Target, 5-carboxymethyl-2-hydroxymuconate isomerase from Rhodoblastus: MVKVLVKFNDRHVNENEIHWLAEKLPTIVAPMFDDPADPEARIFETDVVLQVAEEKPSDSHAHVEIRISAQPSEARKQRAGHIVYALRHGIRLLAHSEGHAPSLHVLDDRRLLMGVEFVEPTLAA

Starting minibinder: MSRERIVTLIPKVLENVYGTPGEFSSFLSAAAESDEVVQAGVDLLVVKIKEESGDDNVDRDVVEELLRRLVQIHMDS

Co-folded model of the target and the binder:
């Protein structure tokens, strides 16, 4: 399971653009978290739980904040920065090529804040 | 294969093709200066999109357009 939390500042990005993004994210996020060393750890888009939060981004300069949470693996930890980098390009490309989210393709790294965190199963504690 | 499908595959394909963000960034900067670099990148991306999707019907012109958009986004950043 992969959890995606989206926060946005509605003074800079309209809600329709966020809804468009929320529809696209599971499709592009899921393949990034496949573990080639473990075929049973395959992530399908239906394994992505997405939530658009009521809270605004944690950084007041961010227009959109995307936090991705997944269980750790050696491959995922090694790829975390590359996953963020690739997803950022994918989001901007989708926005640039489709025209449904004109505010999104121009966001730099400060305005489109992204991160991946790894969370152990809570019941293990 | 639809243009939208190609675009949604791009993040995974980029990760498979370029080992690090620095490698991809260097490639995009080089592609901004050389059509030959663009064409080599397009050829590689087409191969990887076919592998990732299992669909051999990939329009090379669409892949080139998308790569040139990525170059433009990179240079405007």

All structures and binding changes here come from computer predictions of each variant's interface, not from measurements.

## Candidate 1: G19Q

Q: What does G19Q do in the loop after the binder's first helix?

A: Predicted binding is about the same. Both residues hydrogen-bond to target His82 through the backbone, which needs no particular side chain. The starting sequence remains the working design.

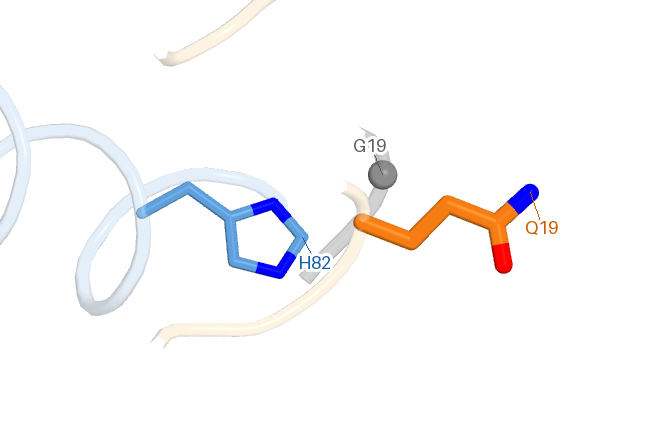
G19Q beside target His82, with the old side chain in gray, the new one in orange and the target in blue. Here and below, any dashes link polar atoms that lie close in one sampled model; the text counts only contacts that most of the models share.

## Candidate 2: F24M

Q: How does F24M fare in the binder's second helix?

A: It is predicted to boost binding and joins the working design. Methionine lies against target Tyr85 and His89, as phenylalanine does. Since the partners are unchanged, a flexible chain may simply fit them better than a rigid ring.

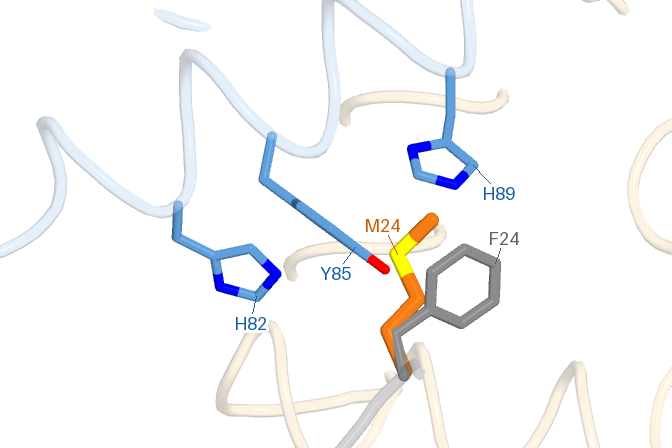
F24M with target His82, Tyr85 and His89.

## Candidate 3: P11E

Q: What happens when P11E puts glutamate in the binder's first helix?

A: The candidate is a far poorer predicted binder, so Pro11 stays. Proline rests on target Ala86, Leu87 and Gly90, whereas the glutamate variant cannot be placed reliably on the target. Burying a charge against this nonpolar patch is probably costly.

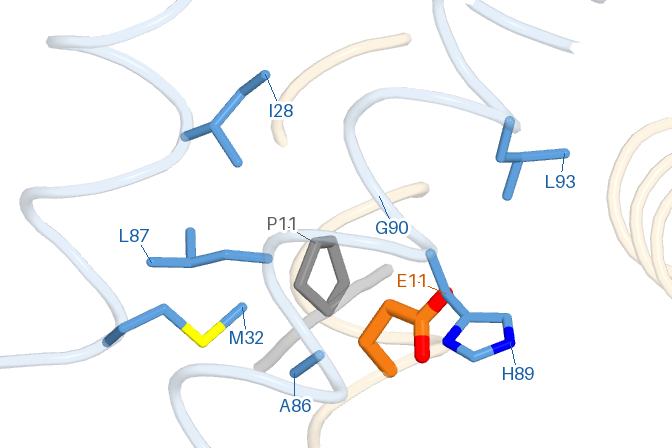
P11E with target Ile28, Met32, Ala86, Leu87, His89, Gly90 and Leu93.

## Candidate 4: Y18D

Q: What follows from Y18D, an aromatic-to-acidic substitution in the binder's loop?

A: It is expected to reduce affinity and is dropped. Tyr18's backbone hydrogen bond to target His82 disappears, and aspartate finds no lasting partner. Binder Thr8 also leaves target Thr27 and Ile28, suggesting that tyrosine helps position the first helix.

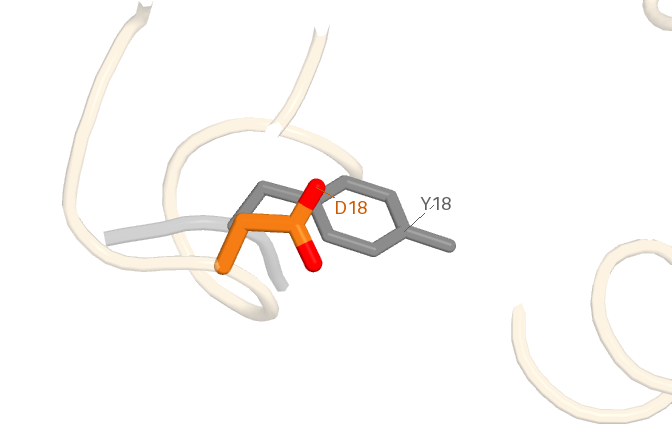
Y18D, with the old binder overlaid on the new pose and no target residue near enough to draw.

## Candidate 5: K12L

Q: What if K12L removes a charge from the binder's first helix?

A: The candidate is predicted to bind worse, so Lys12 stays. Though near the target's positive Arg79, lysine touches target Pro31 and Met32 and hydrogen-bonds to the Pro31 backbone. Leucine only grazes target Arg79 and Ala86, and the binder shifts. Lysine's contacts seem to outweigh any repulsion.

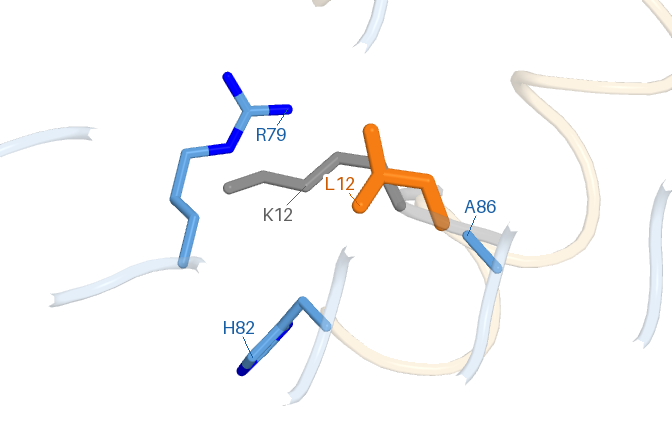
K12L near target Arg79, His82 and Ala86, with the old binder overlaid on the new pose.

## Candidate 6: T8I

Q: How does the binder respond to T8I in its first helix?

A: It is predicted to bind far better, and Ile8 is carried forward. Threonine touches target Thr27 and Ile28. Isoleucine keeps only Thr27, while binder Pro11 picks up Ile28. The gain may come from replacing a partly buried hydroxyl with hydrocarbon.

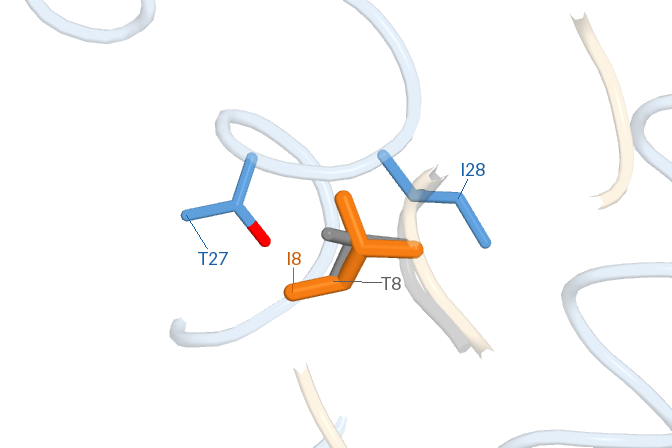
T8I with target Thr27 and Ile28.

## Candidate 7: G19Y

Q: What does an aromatic ring in the binder's loop, G19Y, bring?

A: It is predicted to diminish binding sharply, so Gly19 stays. The backbone hydrogen bond to target His82 survives, but binder Pro11 loses target Ile28 and Leu87, and binder Lys12 loses the salt bridge it now makes with target Asp34. Since glutamine is tolerated in the starting design, the ring's bulk may be responsible.

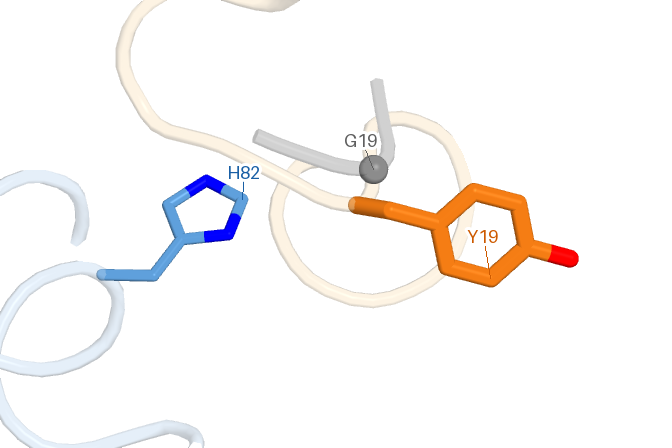
G19Y beside target His82.

## Candidate 8: E15D

Q: Does it matter if E15D shortens an acidic side chain in the binder's first helix?

A: Yes, it is expected to reduce affinity greatly and is discarded. Aspartate keeps glutamate's contacts with target Met32 and His82 and its salt bridge to Arg79. However, binder Pro11 loses target Leu87, and binder Lys12 loses target Asp34. Reaching the same partners with a shorter chain may displace the helix.

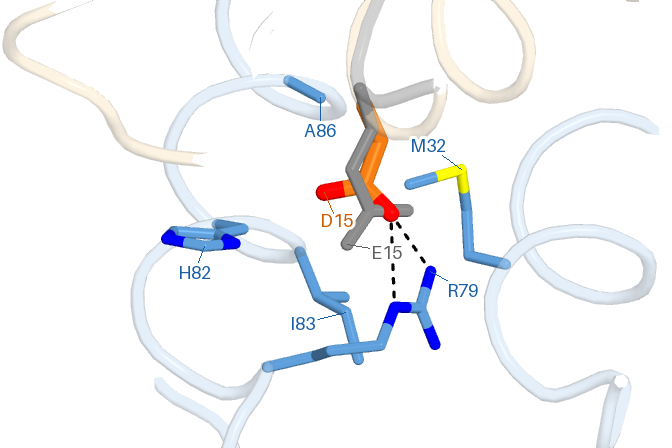
E15D with target Met32, Arg79, His82, Ile83 and Ala86.

## Candidate 9: L66I

Q: What is the effect of L66I in the binder's fourth helix?

A: It gives a much poorer predicted binder, so Leu66 stays. Both isomers touch target Leu93, but binder Ile10 loses that residue, and binder Arg69 loses its hydrogen bond to the backbone of target His96. Branching closer to the main chain may disturb neighboring packing.

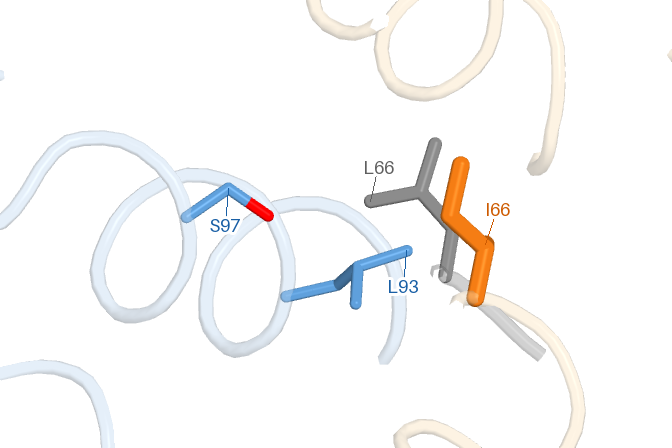
L66I with target Leu93 and Ser97.

## Candidate 10: T20V

Q: What happens when T20V swaps a hydroxyl for a methyl in the binder's loop?

A: The candidate is predicted to bind far worse and is set aside. Either residue only brushes target His82, but binder Tyr18 loses its backbone hydrogen bond there, and binder Leu70 leaves target Leu93. Threonine may support the loop by capping the second helix, which valine's side chain cannot do.

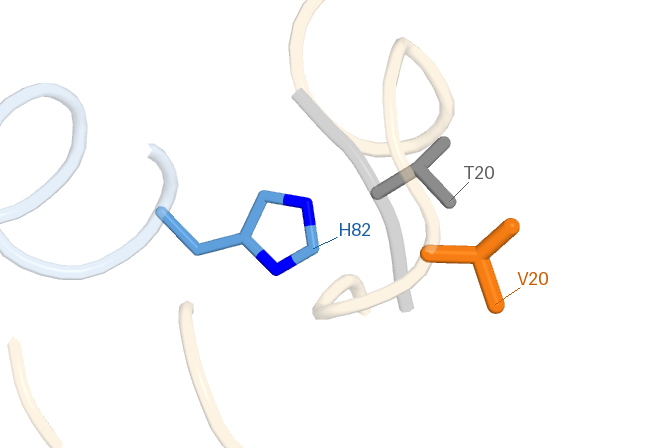
T20V beside target His82.

## Candidate 11: I8L

Q: How does I8L, in the binder's first helix, compare with the working design?

A: Expected affinity is essentially unchanged, and Ile8 stays. Leucine keeps target Thr27 and adds Ile28 and Leu94, while contacts elsewhere lapse, including binder Lys12's salt bridge to target Asp34. Nonpolar character seems to matter more here than branching.

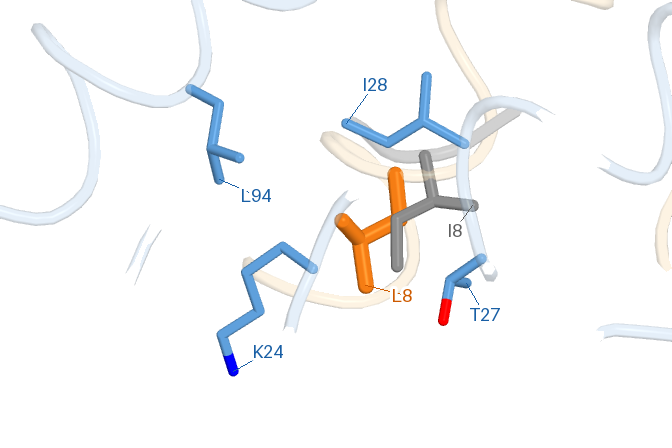
I8L with target Lys24, Thr27, Ile28 and Leu94.

## Candidate 12: P11M+E15F

Q: What comes of P11M+E15F, both in the binder's first helix?

A: The pair is expected to enhance affinity greatly, and both substitutions enter the working design. Met11 keeps proline's contacts with target Ile28, Ala86 and Gly90, trading Leu87 for His89. Phe15 gives up the salt bridge to target Arg79 but lies against that residue, keeps Met32 and His82, and adds Ile83, Ala86 and a backbone hydrogen bond to His82. Binder Ile8 also gains target Ile28 and Leu94.

Larger nonpolar side chains plausibly fill the space between the target's helices better, though neither substitution can be credited alone.

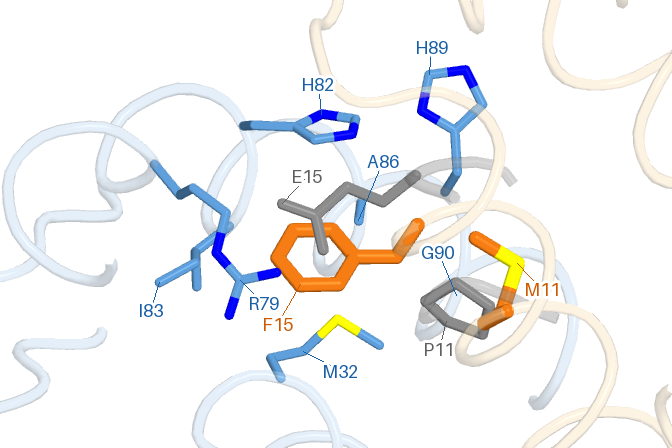
P11M+E15F with target Met32, Arg79, His82, Ile83, Ala86, His89 and Gly90.

## Candidate 13: K12Y

Q: What does K12Y do next to the binder's new methionine?

A: It is predicted to diminish binding, so Lys12 stays. Tyrosine still touches target Pro31 but cannot form the salt bridge to Asp34, and binder Ile8 loses target Ile28 and Leu94. Together with K12L, this suggests that the site suits lysine's charged, hydrogen-bonding tip.

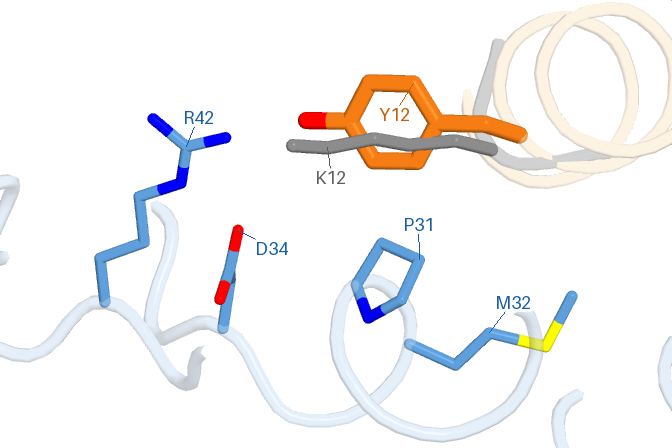
K12Y with target Pro31, Met32, Asp34 and Arg42.

## Candidate 14: M11Y

Q: How does M11Y fare in the binder's first helix?

A: The candidate is predicted to bind much worse, so Met11 stays. Tyrosine keeps target Ile28, Ala86 and Gly90, trades His89 for Met32, and hydrogen-bonds to the Ile28 backbone. Yet binder Ile8 loses target Leu94, and binder Arg69 loses target Leu93. The rigid ring may gain its contacts at the expense of the wider fit.

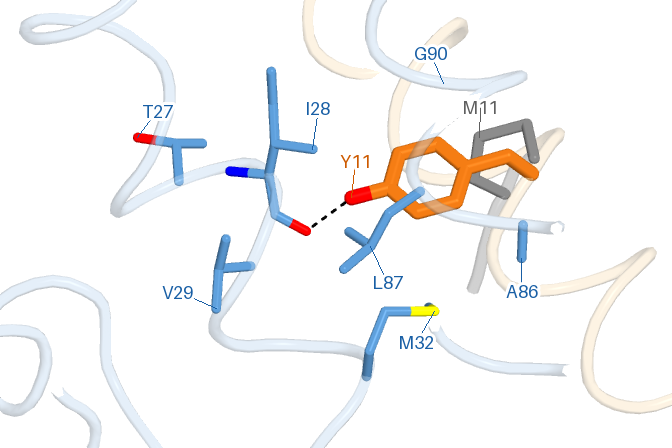
M11Y with target Thr27, Ile28, Val29, Met32, Ala86, Leu87 and Gly90.

## Candidate 15: I8Q+S77D

Q: What results from I8Q+S77D, in the binder's first helix and at its C-terminus?

A: This is a poorer predicted binder, and neither substitution is kept. Gln8 still touches target Thr27 and hydrogen-bonds to its backbone, but loses Ile28 and Leu94. Ser77 skims target Arg92, whereas Asp77 sits near the target's negative Asp109. Lost packing, repulsion or both could be responsible.

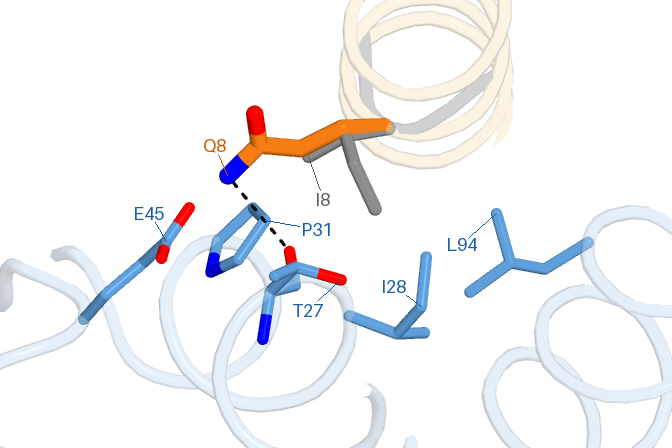
I8Q with target Thr27, Ile28, Pro31, Glu45 and Leu94.

## Candidate 16: L28V

Q: What if L28V shortens a side chain in the binder's second helix?

A: It is expected to reduce affinity, so Leu28 stays. Leucine lightly touches target Tyr85 and His89, while valine makes no consistent contact, and binder His74 gains a hydrogen bond to target Tyr85. These small changes do not clearly explain the result.

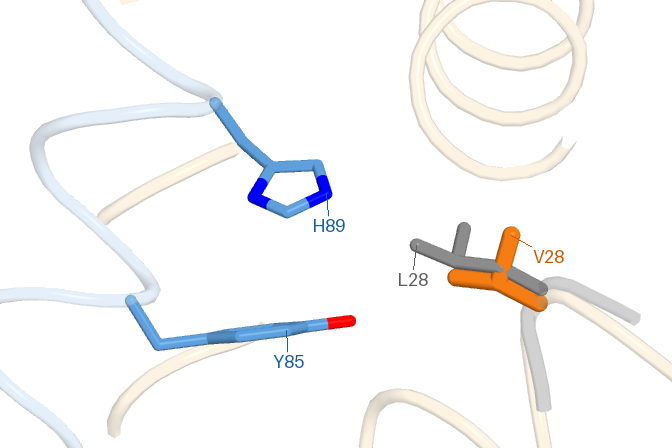
L28V with target Tyr85 and His89.

## The final design

The best design combines T8I+P11M+E15F+F24M and is predicted to bind far better than the start.

Final sequence: MSRERIVILIMKVLFNVYGTPGEMSSFLSAAAESDEVVQAGVDLLVVKIKEESGDDNVDRDVVEELLRRLVQIHMDS

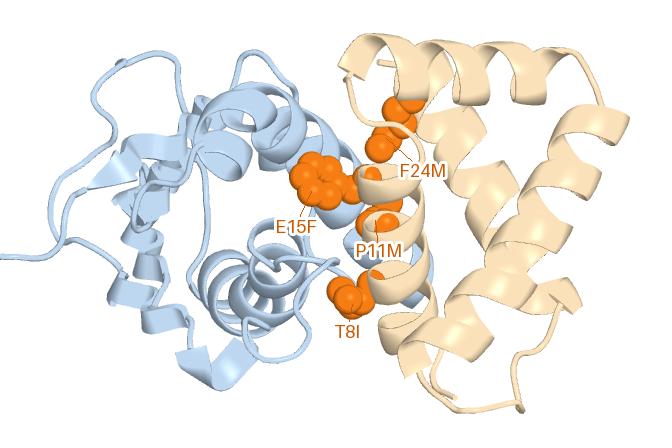
The final complex, with the target in pale blue, the binder in pale orange and the T8I+P11M+E15F+F24M side chains as orange spheres.

## What this target wants

The predictions favor a nonpolar face on the binder's first helix, set against target Ile28, Met32, Ile83, Ala86, Gly90 and Leu94. That means isoleucine or leucine at binder position 8 and Met11 paired with Phe15, with Lys12 alongside to reach target Asp34.

Elsewhere, they favor binder Met24 against target His82 and Tyr85, leucine at binder position 28, and a loop that retains Tyr18 and Thr20. In the binder's fourth helix, Arg69, Leu70 and Ile73 cover the surface around target Leu93, and leucine is preferred to isoleucine at position 66.

In the binder, the predictions argue against glutamate or tyrosine at 11, leucine or tyrosine at 12, aspartate at 15 or 18, tyrosine at 19, valine at 20 or 28, and Gln8 combined with Asp77. Even a conservative substitution that keeps its own contacts can cost contacts elsewhere, so the favored side chains are those that suit the fit of the whole interface.